Nanobody variants against a Bacteroidales four-helix bundle protein

The target is a four-helix bundle protein from Bacteroidales, possibly one domain of it, and the binder is a nanobody modelled against its helical surface.

Target sequence: MASRRLLKKSIKNISSELFNDCVLLHCTHPEKTSRSEELMQEILLLNVEYVKRINHTGKGSERQFYRKLRKEFVEKAIALSKTISEA

Starting nanobody: EVQLVESGGGLVQPGGSLTLSCAASGFTFSDNVMAWYRQAPGKKRELVAGIFPDGRTYYMDSVKGRFTISRDNAKNSVYLQMNSLRAEDTAVYYCARVYVDIETLTVEIHWGQGTLVTVSS

Folding the sequences together gives this model.
Amino acid sequence: MASRRLLKKSIKNISSELFNDCVLLHCTHPEKTSRSEELMQEILLLNVEYVKRINHTGKGSERQFYRKLRKEFVEKAIALSKTISEA
Amino acid sequence: EVQLVESGGGLVQPGGSLTLSCAASGFTFSDNVMAWYRQAPGKKRELVAGIFPDGRTYYMDSVKGRFTISRDNAKNSVYLQMNSLRAEDTAVYYCARVYVDIETLTVEIHWGQGTLVTVSS
Repeated sequence: MASRRLLKKSIKNISSELFNDCVLLHCTHPEKTSRSEELMQEILLLNVEYVKRINHTGKGSERQFYRKLRKEFVEKAIALSKTISEA
Repeated sequence: EVQLVESGGGLVQPGGSLTLSCAASGFTFSDNVMAWYRQAPGKKRELVAGIFPDGRTYYMDSVKGRFTISRDNAKNSVYLQMNSLRAEDTAVYYCARVYVDIETLTVEIHWGQGTLVTVSS
């Protein structure tokens, strides 16, 4: 499993891609500006929560904890990606 | 104060090429989404192309393959290379900064004054 730093970077990169998709939705579909802003909020909150959990890692199980956390984040990011594409 | 100054517009024949430039100041250019919009006579302003801080680009379908957006962060500039121009591309072209206000989670678009492109048939 990647280090704490690499995991945070992966989360940041995935969140940035989702955020850019929301900006594109906002710019190309002016009738959906409220929806794009709601989705931006969801992405921001997801990012903040997972970075916070990484920073407060317990001792003794860091690798297993990070692996589980990455899996959970990726699952939520995929769900958000689908929501943005269908918006 | 955000300032966006477009240049490079003009009269061109169908099939011709133009390069539009936009000089930006008053904000951290490298952190912002930059875009080109256009407004044809009697029509609403529409997004033509955009470029993200990470270099990812997007284009409206009718210009894909003909237009190329690029940025030069050292010069605080964004460009639109327009090739294979058609009469339907006639419009005032606007440089835009797309700003995301993280505190309110809203998007603000800041405009230049525009540069006219006329493609005469």

The site takes in two helical stretches of the target, from Phe19 to Thr28 and from Ser36 to Leu44. Numbering is sequential along each chain and follows no antibody scheme. All structures and binding changes here are computed predictions, not measurements. Each candidate is made from, and compared with, the parent sequence, meaning the best nanobody so far.

1. What happens on changing valine 107 to isoleucine in the binder's CDR3 loop? Computed binding stays about level. Ile107 keeps valine's contacts with target His26 and Met40 and its backbone hydrogen bond to target Glu37. It also reaches target Val23, but without evident benefit, so valine stays.

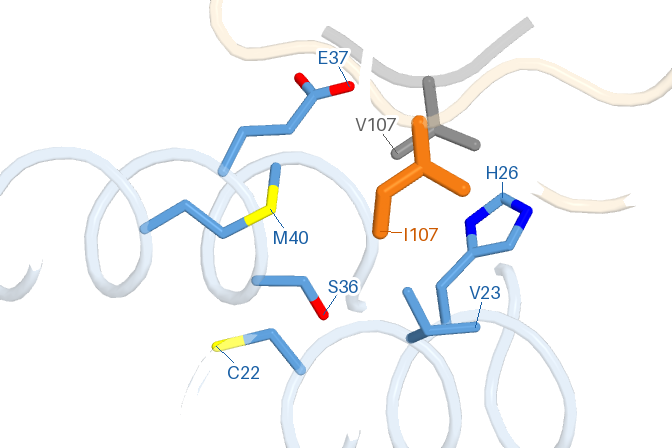
Valine 107 (gray) to isoleucine (orange), with target residues including Val23, His26, Glu37 and Met40 in blue. Each close-up shows one of several predicted models, with close polar atoms joined by dashes; the description keeps to bonds found in a majority of the models.

2. How does valine 107 to threonine fare? It ranks lower, and the complex cannot be modelled with confidence. Threonine has nearly valine's shape but swaps a methyl for a hydroxyl, which probably suits the greasy side chain of target Met40 less well.

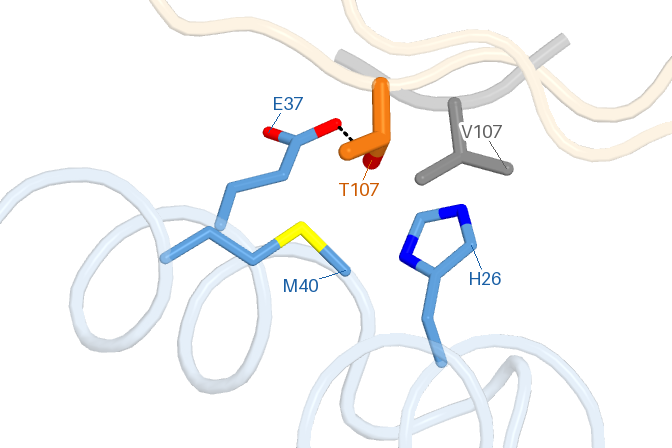
Valine 107 to threonine, with target His26, Glu37 and Met40.

3. What about isoleucine 102 to phenylalanine, also in CDR3? This edit is expected to hurt. Ile102 only grazes target Phe19 and Leu44, and the candidate has no reliable placement. Such light contacts explain little, though a rigid ring may fit poorly here.

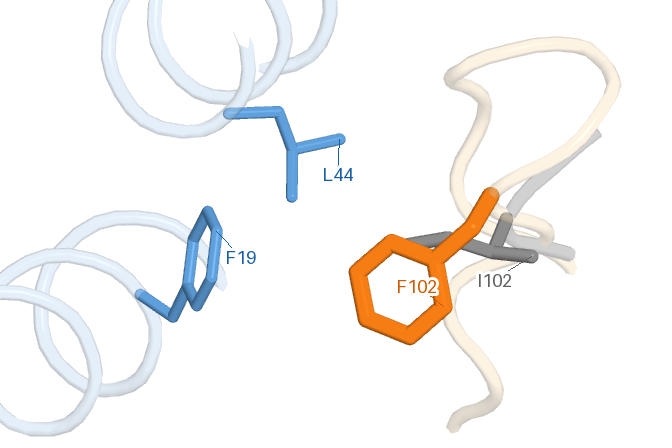
Isoleucine 102 to phenylalanine, with target Phe19 and Leu44.

4. Where does valine 107 to tyrosine rank? It ranks lower than the parent sequence, with no dependable binding arrangement. Valine sits against target His26 and Met40, where a large ring with a polar tip may be hard to accommodate.

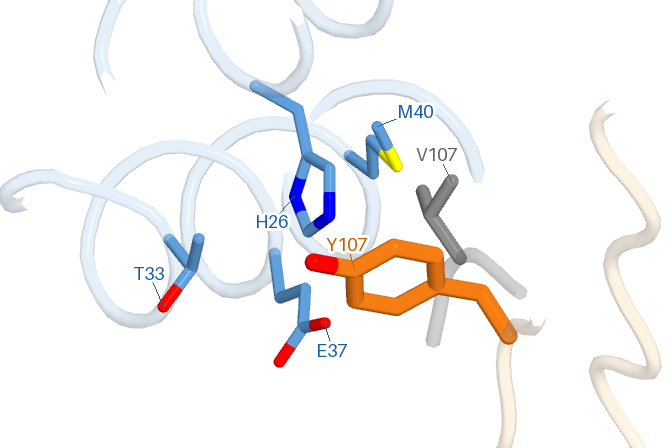
Valine 107 to tyrosine, overlaid on the parent's pose, with target His26, Glu37 and Met40.

5. In CDR2, what does phenylalanine 52 to glutamate do? Computed binding goes down. The ring rests against target Asn20 and Val23, whereas with glutamate the nanobody's position is uncertain. Trading a broad nonpolar face for a charge likely costs that packing.

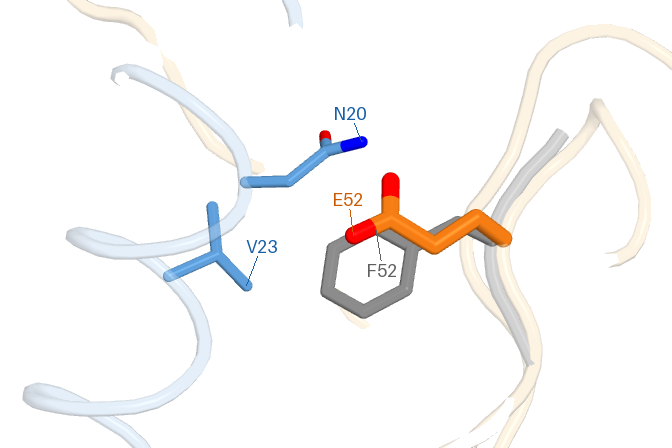
Phenylalanine 52 to glutamate, overlaid on the parent's pose, with target Asn20 and Val23.

6. How does tyrosine 58 to phenylalanine, in CDR2, compare? It ranks higher and becomes the parent sequence. Tyrosine contacts target Leu24, while phenylalanine extends to Cys27 and Thr28, perhaps because the ring settles closer without its hydroxyl. Elsewhere, binder Val33 and Val98 pick up target Val23 as binder Phe52 leaves it, and CDR3 loses its packing and backbone hydrogen bond with target Glu37.

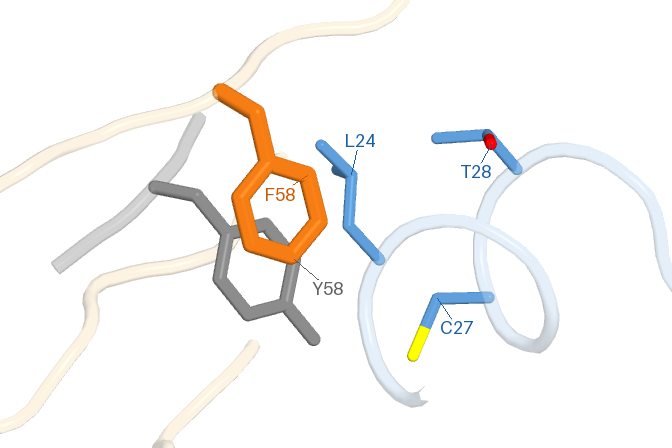
Tyrosine 58 to phenylalanine, with target Leu24, Cys27 and Thr28.

7. With Phe58 in the binder, what follows from valine 107 to glutamine? The candidate is expected to be a much weaker binder. Valine still lies against target His26 and Met40, but glutamine yields no trustworthy complex. As with threonine, polarity seems unwelcome here.

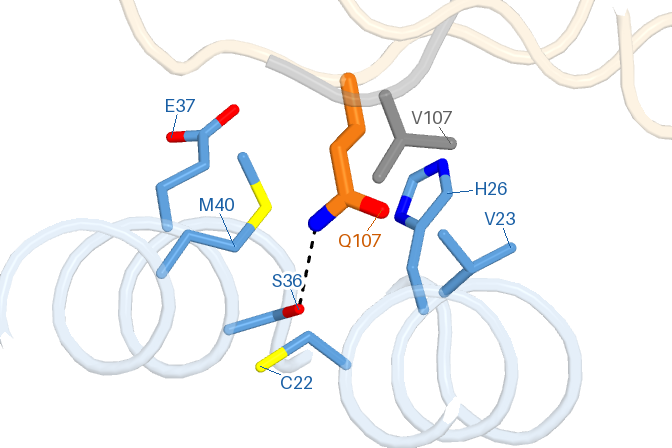
Valine 107 to glutamine, with target residues including Cys22, His26 and Met40.

8. Which way does phenylalanine 52 to glutamine move the prediction? Computed binding goes down sharply, and the placement becomes unreliable. The parent's ring now covers target Asn20 and Leu24. Since glutamine is neutral, losing the ring may matter more than the charge glutamate brings.

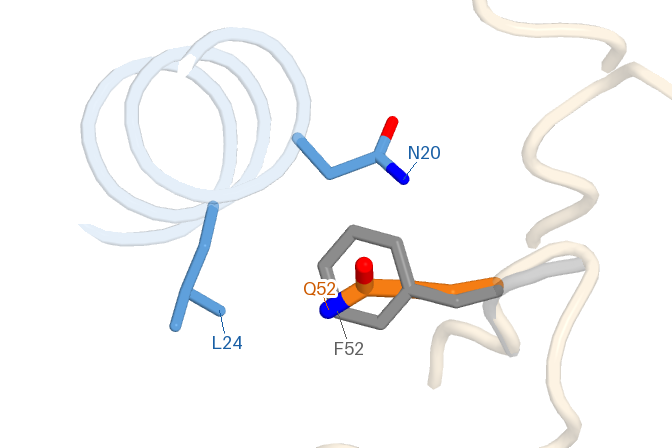
Phenylalanine 52 to glutamine, overlaid on the parent's pose, with target Asn20 and Leu24.

9. What is the effect of leucine 105 to lysine in CDR3? It is expected to hurt badly. Leucine nestles against target Met40, Gln41 and Leu44, while the lysine candidate cannot be placed with confidence. A charge probably pays a price for shedding water on this largely nonpolar patch.

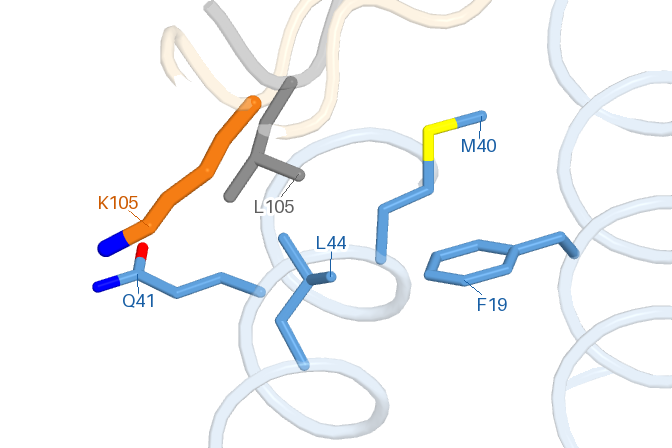
Leucine 105 to lysine, with target Phe19, Met40, Gln41 and Leu44.

10. How do valine 98 to threonine and threonine 106 to leucine fare together in CDR3? The pair ranks far lower, leaving the complex uncertain. In the parent, Val98 meets target Val23 and Cys27, while Thr106 only brushes target Glu37 and Met40. A hydroxyl in Val98's nonpolar contact is a plausible cause, but either edit could be responsible.

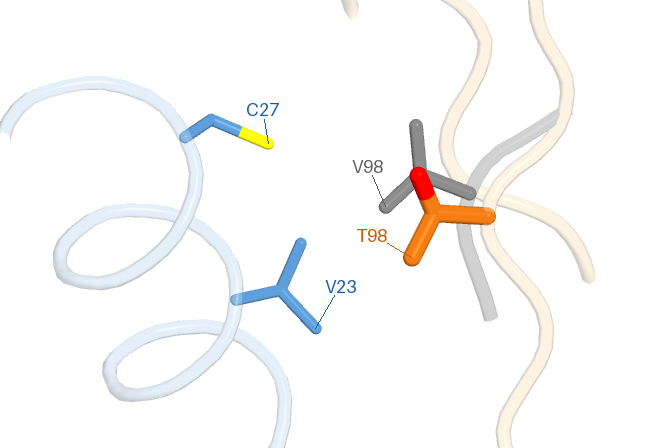
Valine 98 to threonine, overlaid on the parent's pose, with target Val23 and Cys27.

11. What does isoleucine 109 to glutamate do in CDR3? It is expected to help, and is carried forward. Isoleucine has no consistent partner, whereas glutamate hydrogen-bonds to target His26, suggesting that a polar group suits this spot. Binder Thr106 and the Val107 backbone also regain target Glu37, although binder Leu105 loses target Met40.

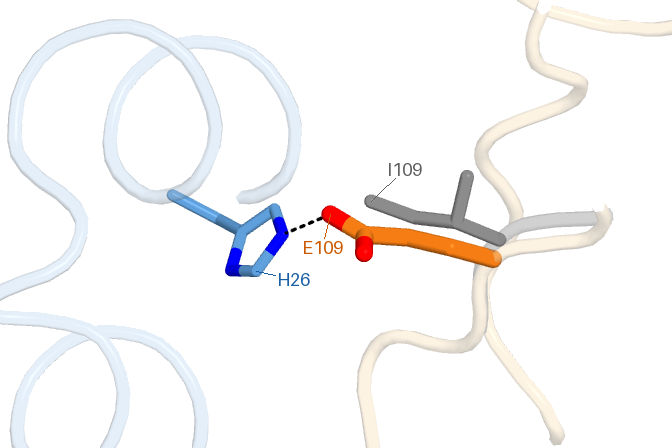
Isoleucine 109 to glutamate, with target His26.

12. Where does phenylalanine 52 to histidine land? It ranks far lower, without a convincing modelled arrangement. Histidine offers target Asn20 and Leu24 a smaller, more polar ring, so aromatic character alone appears insufficient.

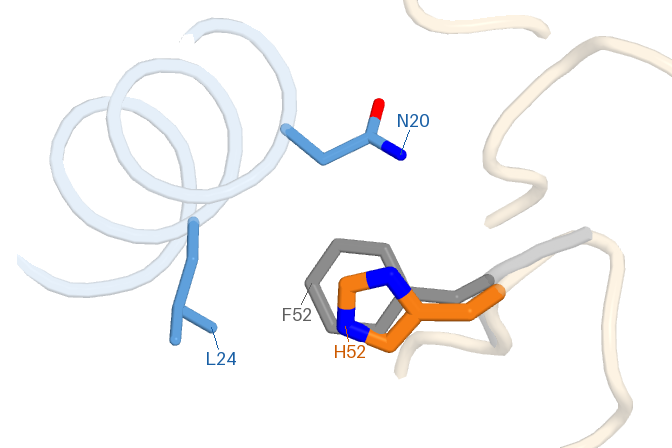
Phenylalanine 52 to histidine, overlaid on the parent's pose, with target Asn20 and Leu24.

13. In CDR1, what comes of valine 33 to alanine? Computed binding drops steeply. Valine touches target Val23, and with alanine the nanobody has no well-defined position. The shorter side chain presumably leaves a gap in the hydrophobic packing.

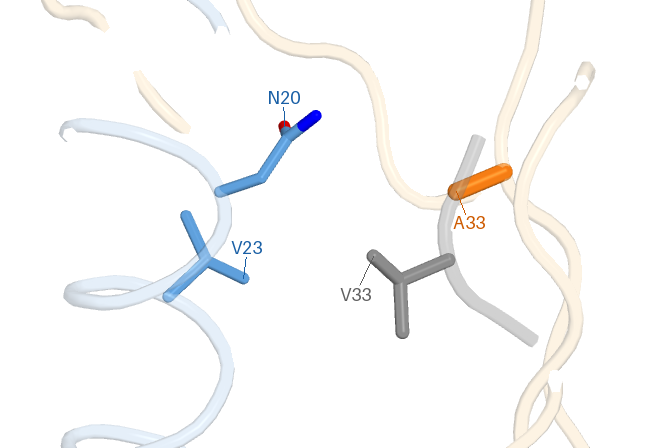
Valine 33 to alanine, with target Asn20 and Val23.

14. What about proline 53 to alanine in CDR2, combined with glutamate 109 to glutamine? The candidate ranks about the same, and neither edit is kept. Proline's faint contact with target Asn20 disappears, and CDR3 loses some packing on target Phe19 and Val23. Gln109 still hydrogen-bonds to target His26, which suggests that the bond matters more than the charge.

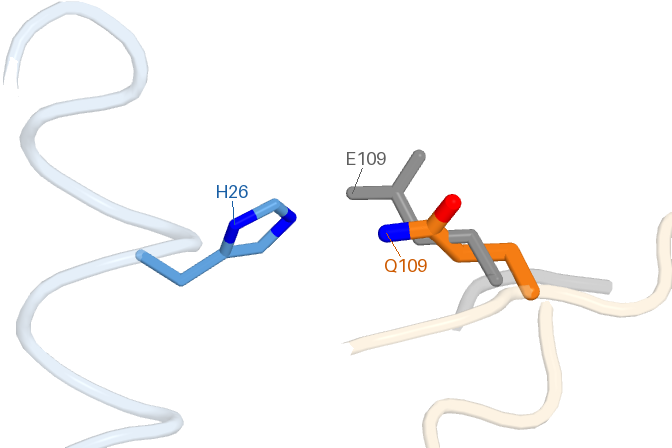
Glutamate 109 to glutamine, with target His26.

15. What results from pairing valine 100 to proline with valine 107 to isoleucine in CDR3? Computed binding goes up, and both edits enter the parent sequence. Pro100 keeps target Phe19 and Met40 and adds Val23, while Ile107 retains valine's contacts and adds target Cys22. Binder Leu105 trades target Leu44 for Met40. The pair may fill the space between the helices more fully. Isoleucine alone makes little difference in an earlier parent, but proline is untested alone, so the gain may need both.

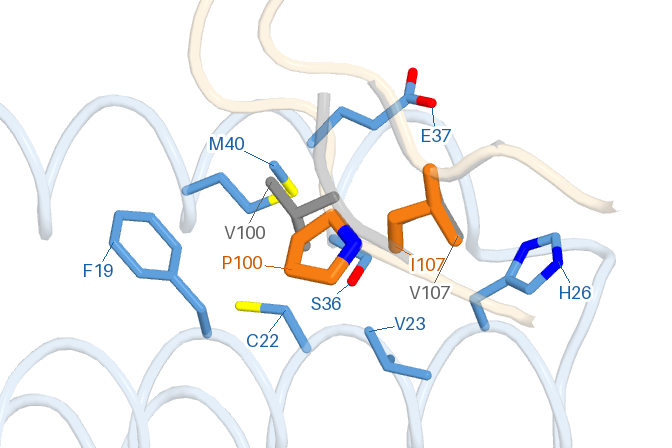
Valine 100 to proline and valine 107 to isoleucine, with target residues including Phe19, Cys22, Val23 and Met40.

16. How does isoleucine 107 to glutamate compare? It is expected to give a far weaker binder, and no reliable complex emerges. Isoleucine lies among target Cys22, His26 and Met40, where burying a carboxylate is probably costly.

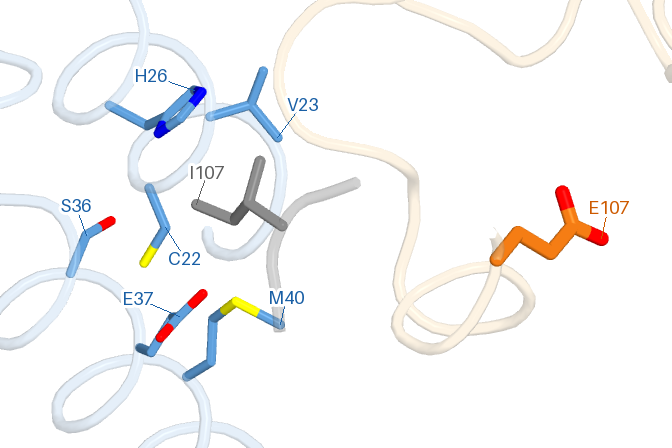
Isoleucine 107 to glutamate, overlaid on the parent's pose, with target residues including Cys22, His26, Glu37 and Met40.

17. What happens with proline 100 to phenylalanine plus leucine 105 to isoleucine? The candidate ranks far lower. Phe100 keeps target Met40 but loses Phe19 and Val23, and Ile105 keeps target Gln41 but loses Met40. Binder Ile107 gains packing on target Glu37, yet binder Phe58, Ile102 and Ile107 part from target Thr28, Phe19 and Cys22 respectively. Both new residues are hydrophobic, so shape is the likely problem, though their effects cannot be separated.

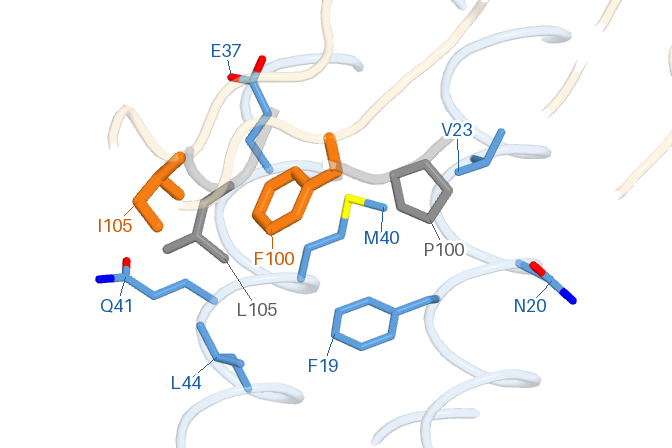
Proline 100 to phenylalanine and leucine 105 to isoleucine, with target residues including Phe19, Val23, Met40 and Gln41.

The best design overall is candidate 15, which ranks far higher than the start and has a confidently predicted interface. It carries tyrosine 58 to phenylalanine, valine 100 to proline, valine 107 to isoleucine and isoleucine 109 to glutamate.

Final nanobody: EVQLVESGGGLVQPGGSLTLSCAASGFTFSDNVMAWYRQAPGKKRELVAGIFPDGRTFYMDSVKGRFTISRDNAKNSVYLQMNSLRAEDTAVYYCARVYPDIETLTIEEHWGQGTLVTVSS

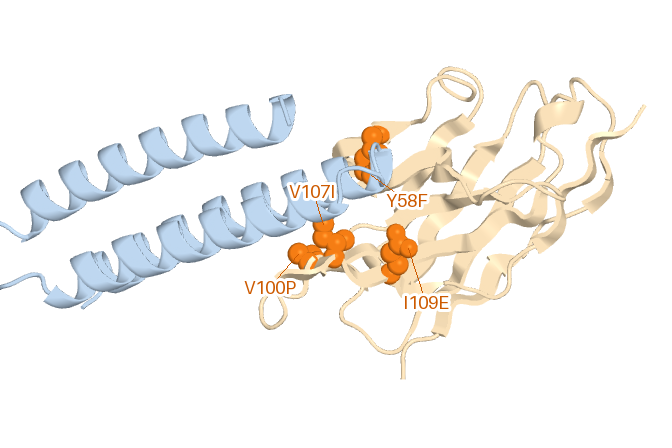
The whole final complex, with the target pale blue, the binder pale orange and side chains that differ from the start as orange spheres.

Against this target, the predictions favor a closely fitted, mostly hydrophobic surface. Along the target helix bearing Asn20, Val23, Leu24, Cys27 and Thr28, that means phenylalanines at binder positions 52 and 58, supported by binder Val33, Val98 and framework Leu47. Around target Phe19, Cys22, Met40 and Leu44, they favor aliphatic CDR3 residues: Pro100 together with Ile107, plus Ile102 and Leu105. Hydrogen bonds complete the modelled interface, from glutamate or perhaps glutamine at binder position 109 to target His26, and from the backbone of binder residue 107 to target Glu37.

In the binder, the predictions disfavor polar or charged side chains at 52 and 107, lysine at 105, alanine at 33, and the bulky rings tried at 102 and 107. They also weigh against Thr98 with Leu106 and Phe100 with Ile105, each judged only as a pair.